The starting design was a 77-residue minibinder that laid its second helix against a mostly helical patch of its target, 2-amino-4-hydroxy-6-hydroxymethyldihydropteridine pyrophosphokinase from Prevotella.

The target's sequence was: MVMHQVILSLGANYQAEKNLPEAQKSLGQILFSPHYTDAIWTEPIASKRTDLYLNQLVKAQTELDFEALIKAIKEIEIWHGRTPEEREQGIVRIDIDVLEFDGVHHHQRDWERPYVKDLLPQL

The binder began as: MSESKEESSEEIQERIRRLKRIIFRLKIAIFFLKLAGRGIGSDNPRFHELADPYIRFVVQKILLEQRLKRAEKKLKQ

Modelled complex:
Amino acid sequence: MVMHQVILSLGANYQAEKNLPEAQKSLGQILFSPHYTDAIWTEPIASKRTDLYLNQLVKAQTELDFEALIKAIKEIEIWHGRTPEEREQGIVRIDIDVLEFDGVHHHQRDWERPYVKDLLPQL
Amino acid sequence: MSESKEESSEEIQERIRRLKRIIFRLKIAIFFLKLAGRGIGSDNPRFHELADPYIRFVVQKILLEQRLKRAEKKLKQ
Repeated sequence: MVMHQVILSLGANYQAEKNLPEAQKSLGQILFSPHYTDAIWTEPIASKRTDLYLNQLVKAQTELDFEALIKAIKEIEIWHGRTPEEREQGIVRIDIDVLEFDGVHHHQRDWERPYVKDLLPQL
Repeated sequence: MSESKEESSEEIQERIRRLKRIIFRLKIAIFFLKLAGRGIGSDNPRFHELADPYIRFVVQKILLEQRLKRAEKKLKQ
């Protein structure tokens, strides 16, 4: 069994205190030994809405390769209510991104965001 | 000296057939769970109770699809 080390980011700007824990539960189906950081409120970037984001990181292991992990994450986002219309309006019930997979950075611009720098030390 | 424990071509083909059958069953289960969710509606608290079995089956299917792809690649080697 091959396990991959991953770091994911979670973000929500709508019903975030409900949607983040629900997403964490769903991620429990694909993550082994997850270590979640504190969740912190942050200012939106380039959003049509002024709602604050609740952001969090998680370090964990997964059996899924990168392609399969992306696919599983998309299915989790879709189930939790990610629609094109809401996205057009700037509503984010949950966004989950892969920041690191087996030591390789993804979403490099996100690594420079203040909340990522603030939360990474907790991992 | 390492011992050869490689699957035969026929054993790999049998594993592929088994994986395809399980994946097909999962596709059917996922379809009906998705249909049930649409019938309940996201405003109903019970909609979120369907998330657990739905995501579990989807993840299982994705894992098996990953194994299937690896088995098919191995057969071509």

At one end of that helix, binder F47, L50, A51, Y54 and I55 gathered around target W79. Further along, binder I62 rested on target A68, K71 and A72, and binder Q66 reached the backbone of a target loop. Every structure here was predicted, and every verdict on binding was computed from those models rather than measured.

The first mutant carried the binder swaps L33->G and D52->I. L33 had only grazed target W79, and D52 target K25 and Q29. It was a poorer predicted binder than the start. I52 settled against target K25, while binder Y54 lost its hydrogen bond to target E75. Glycine may have loosened the first helix, and isoleucine offered the lysine no opposite charge.

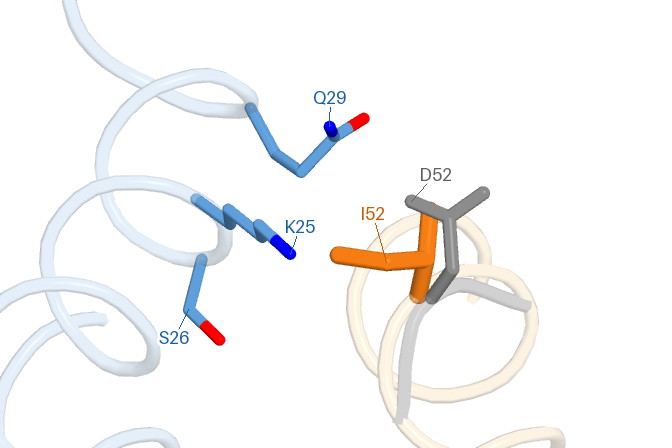
D52->I beside target K25, S26 and Q29, with the old side chain gray, the new one orange and the target residues blue. In every panel, a dashed line is a polar contact in that particular model; only those that persist from model to model count as bonds in the text.

Next came Y54->H and L63->V. Y54 had hydrogen-bonded to target E75 and leaned on target W79, and L63 had touched target L64. The pair made a poorer predicted binder. Histidine kept the tryptophan contact without the hydrogen bond, valine hardly reached the target, and binder F47 and L50 left target W79. Both replacements may have been too short.

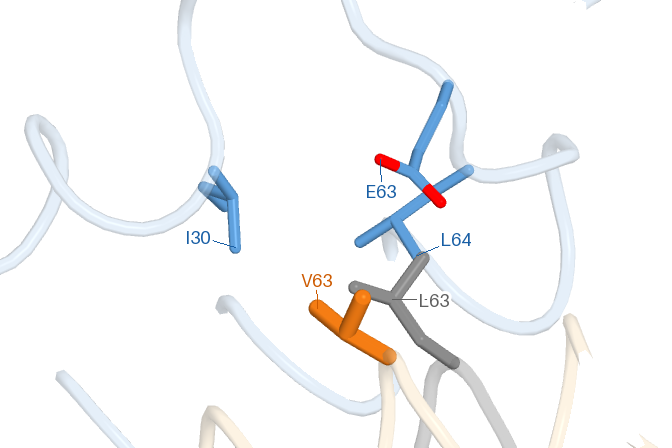
L63->V near target I30, E63 and L64.

L33->D and Q66->R replaced a leucine at the edge of target W79 and a glutamine hydrogen-bonded to the backbone of target E63 and D65. This was a far poorer predicted binder, with no reliable placement on the target. Losing those backbone bonds was a plausible cause, though there were no contacts to inspect.

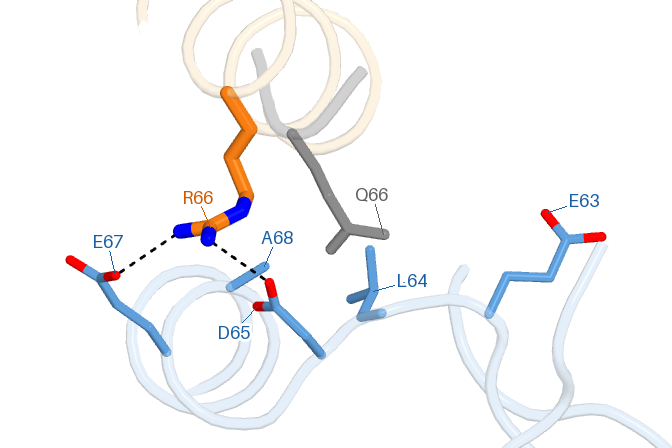
Q66->R with target E63, L64 and D65.

With Y54->R and I62->R, arginines replaced the tyrosine on target E75 and W79 and the isoleucine on target A68, K71 and A72. The result was a much poorer predicted binder, whose position was also uncertain. Positive charge probably suited neither the alanines nor the neighbouring lysine.

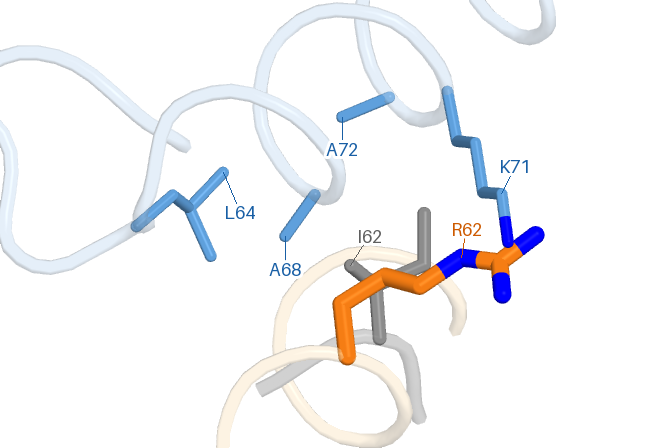
I62->R among target L64, A68, K71 and A72.

Another mutant combined I62->H, over that same patch, with L63->K, where leucine had met target L64. It proved a far poorer predicted binder. No trustworthy pose emerged, perhaps because two adjacent greasy contacts had turned polar together.

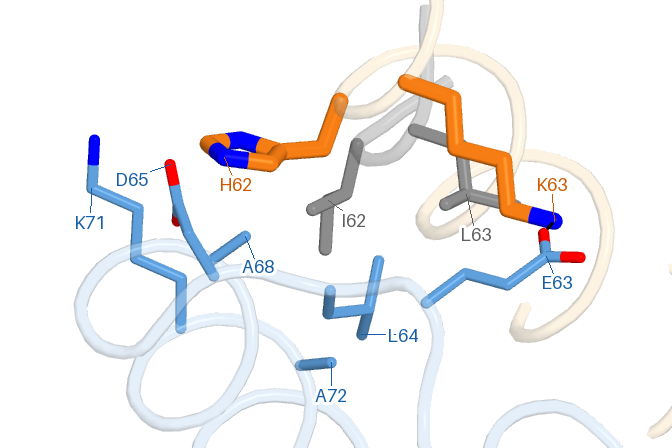
I62->H and L63->K facing target L64, A68, K71 and A72.

A51->F and R56->H changed an alanine against target W79 and an arginine brushing target Q29. Together they gave a poorer predicted binder. F51 touched target S26 and W79, binder I55 lost both, and H56 found no lasting partner. The large ring may have crowded the isoleucine aside.

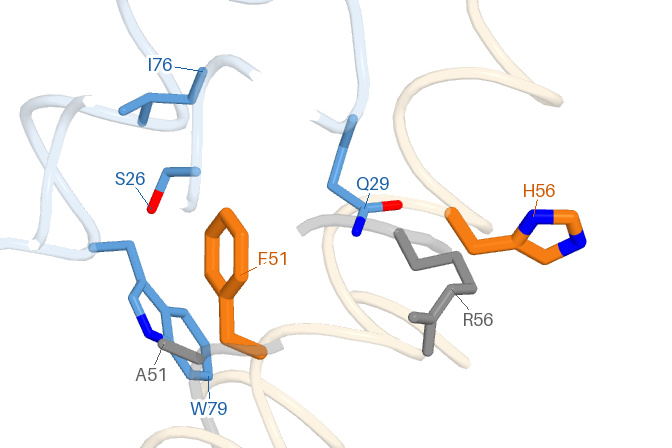
A51->F and R56->H with target S26, Q29 and W79.

Then H48->N was paired with L63->V. The histidine had lain against target E22 and hydrogen-bonded to it, and the leucine had contacted target L64. This too was a poorer predicted binder, so the start remained the current lead. N48 kept only the hydrogen bond and V63 scarcely met target L64, suggesting that the smaller side chains gave up useful packing.

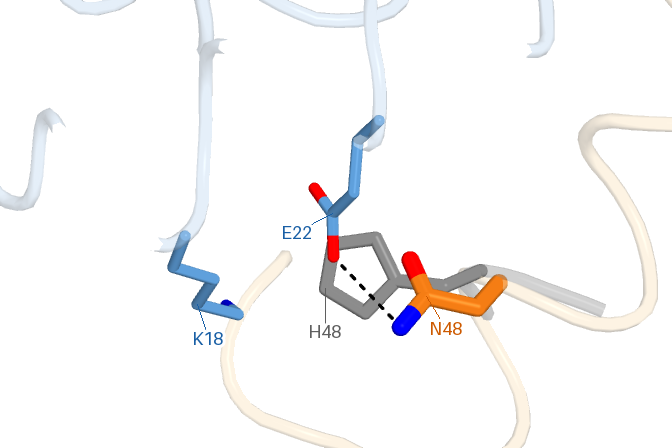
H48->N beside target K18 and E22.

E3->P altered a loop residue with no steady target contact, and I62->L the residue over target A68, K71 and A72. The mutant was a better predicted binder and became the current lead. L62 kept those partners and P3 gained none, while binder I55 and V59 lost some packing. Leucine generally suits helices better than isoleucine, but the contacts did not explain the gain, and neither swap was tested alone.

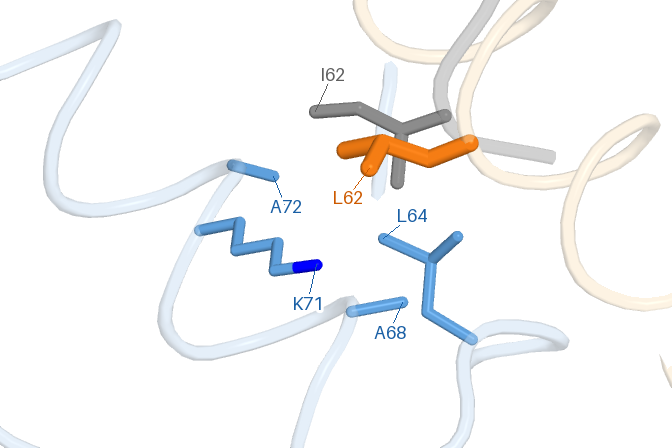
I62->L over target A68, K71 and A72.

On that background came R56->N, at a glancing contact with target Q29, and Q66->H, at the backbone bonds to target E63 and D65. Out came a far poorer predicted binder. N56 hydrogen-bonded to target Q29 and H66 to target D65, but glutamine's backbone bonds and packing were gone. The new bonds apparently could not replace that grip.

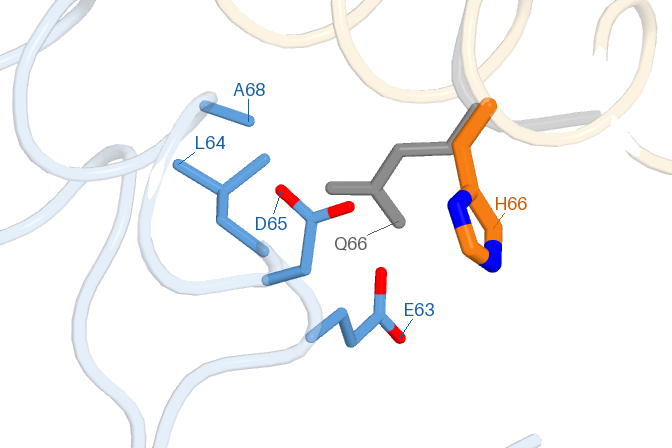
Q66->H next to target E63, L64 and D65.

F47->Y and V59->G changed residues resting on target W79 and Q29, respectively. This design, a better predicted binder, took over as the current lead. Y47 stayed on the tryptophan and added a hydrogen bond to its backbone. G59 made little contact, but binder H48 bonded to target E22, binder D52 met target Q29, and binder I55 regained target S26. The added hydroxyl may have helped, or removing valine may have let the helix settle closer.

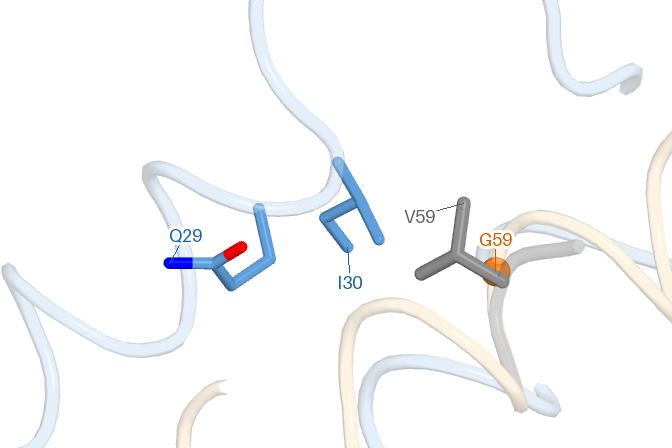
V59->G opposite target Q29 and I30.

A51->M and R67->L followed, replacing the alanine on target W79 and an arginine salt-bridged to target E63. They produced a much poorer predicted binder. M51 reached target K25 and W79, and L67 touched target M1. Although polar contacts appeared elsewhere, the arginine's bridge and binder Y47's backbone bond vanished. The lost charge, or crowding at position 51, could have been responsible.

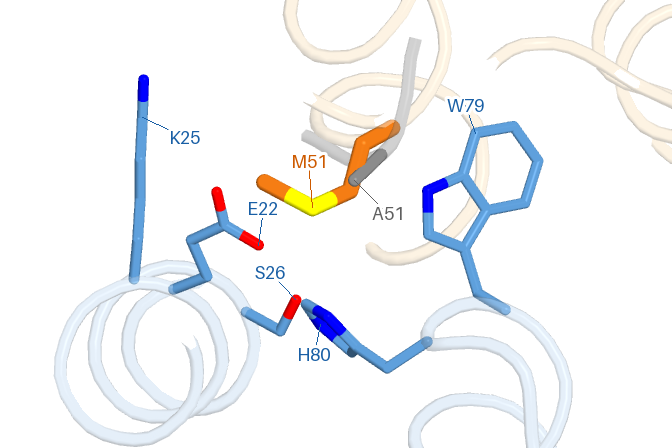
A51->M amid target K25, S26, W79 and H80.

D52->N came with Q66->Y. By now D52 lay against target K25 and Q29 and formed a salt bridge with the lysine, while Q66 still held the target loop. The mutant was a far poorer predicted binder. N52 retained only target Q29, and Y66 just skimmed target D65. Two polar anchors seemed to have gone at once.

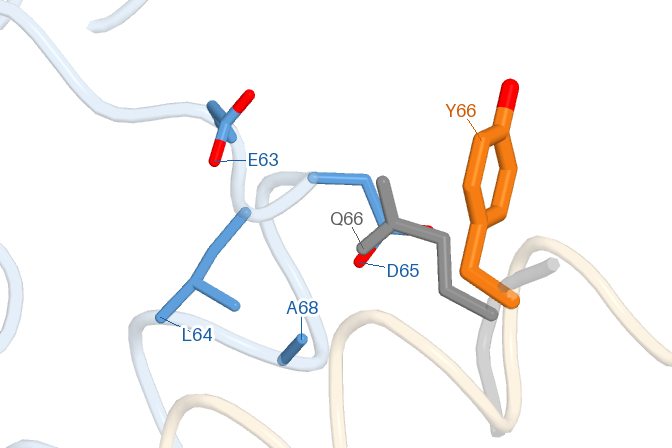
Q66->Y alongside target E63, L64 and D65.

D52->E lengthened the acid paired with target K25, and I55->L reshaped the side chain on target S26, Q29, E75 and I76. These made a far poorer predicted binder as well. Leucine kept the same partners, but E52 lost the salt bridge and binder R56 slipped off target Q29. Charge alone seemed insufficient at position 52, though leucine's shape may also have mattered.

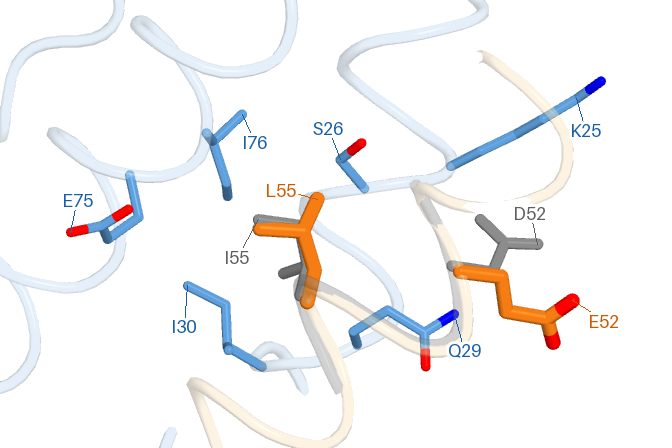
I55->L and D52->E with target K25, S26, Q29, E75 and I76.

A51->P and D52->N took the places of the alanine on target W79 and the aspartate bridging to target K25. Again the outcome was a much poorer predicted binder. P51 had no stable contact, and N52 shifted to target W79, which binder L50 left. Proline probably distorted the helix, compounding the loss of the bridge.

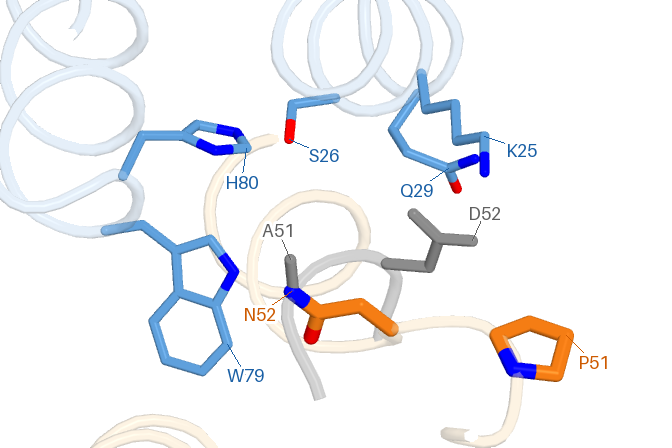
D52->N and A51->P near target K25, Q29 and W79.

In K34->L with Y54->H, the lysine had only brushed target W79, whereas the tyrosine had pressed on it and bonded to target E75. Compared with the current lead, this was a far poorer predicted binder. Both new residues touched the tryptophan, but the bond to target E75 disappeared, as did binder R67's salt bridge. As before, histidine seemed unable to do both of tyrosine's jobs.

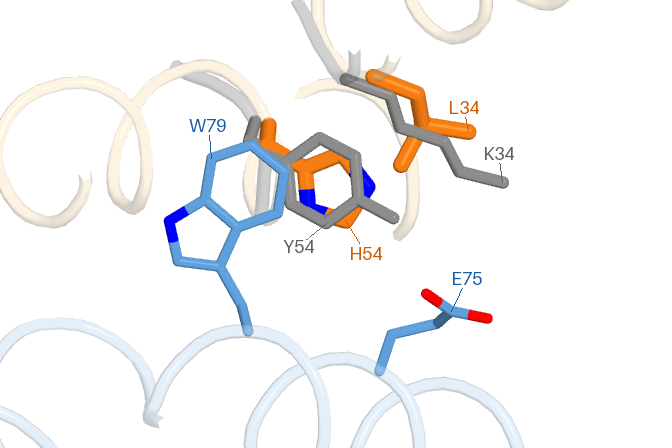
Y54->H and K34->L around target E75 and W79.

S42->F changed a loop serine with no regular partner, and K69->R a lysine that by then hardly touched target E67. The pair yielded a better predicted binder, which became the current lead. F42 lay on target H80, G81 and R93, and R69 formed a salt bridge with target D65. The interface had grown at both ends, and either addition could have accounted for the gain.

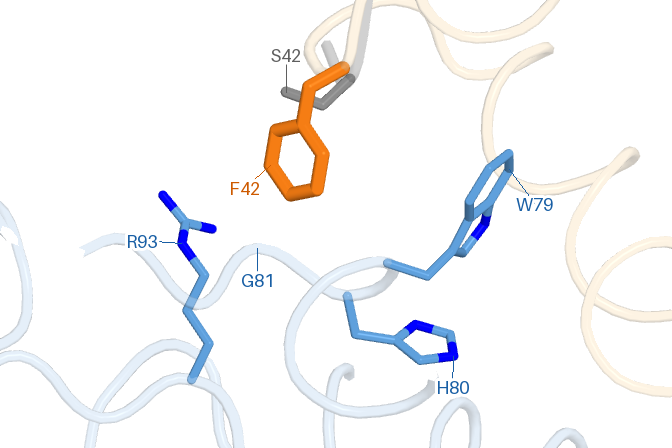
S42->F by target H80, G81 and R93.

L33->F and L50->M replaced two leucines, the first grazing target W79 and the second nestled against it. This was neither a better nor a poorer predicted binder to any clear degree, and the current lead stayed. Each new residue behaved like its predecessor, though binder A51 and R56 lost some packing. These positions seemed to tolerate other greasy side chains.

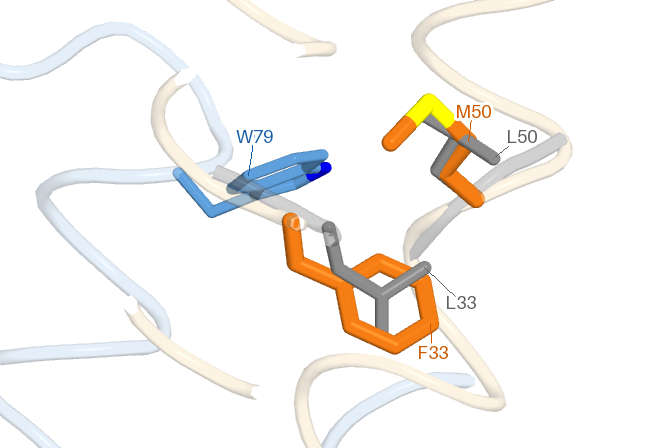
L50->M and L33->F beside target W79.

The best design overall therefore carried E3->P, S42->F, F47->Y, V59->G, I62->L and K69->R. It was a far better predicted binder than the start, with a confidently modelled interface.

Its sequence was: MSPSKEESSEEIQERIRRLKRIIFRLKIAIFFLKLAGRGIGFDNPRYHELADPYIRFVGQKLLLEQRLRRAEKKLKQ

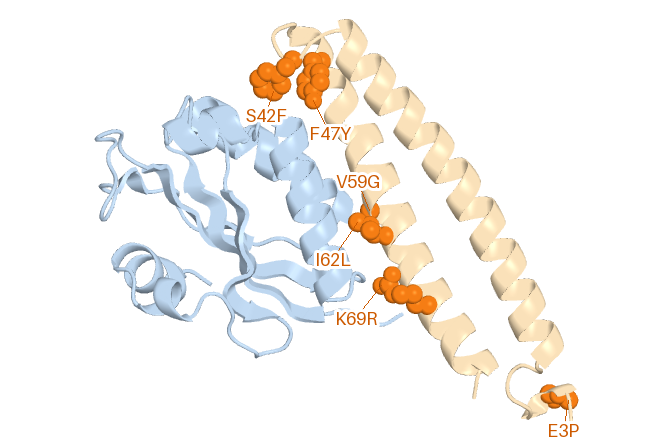
The whole final complex, with the target pale blue, the binder pale orange and the side chains that differ from the start as orange spheres.

So what did this target want? The predictions favored surrounding target W79 with binder Y47 and Y54, each offering a ring and a hydrogen bond, plus a greasy residue at 50 and a small one at 51. Along the binder helix, they favored aspartate at 52 for target K25, hydrophobic I55, V58, L62 and L63, and glutamine at 66 for the backbone of target E63 and D65. At the edges, the preferred design had an aromatic ring at 42 and arginines at 67 and 69 facing those two target acids.

Because swaps always came in pairs, these preferences remained inferences. With that caution, the predictions argued against bulk or proline at binder position 51, polar or charged residues at 62, a shorter or charged side chain at 63, and replacements that gave up the polar contacts of D52, Y54 or Q66.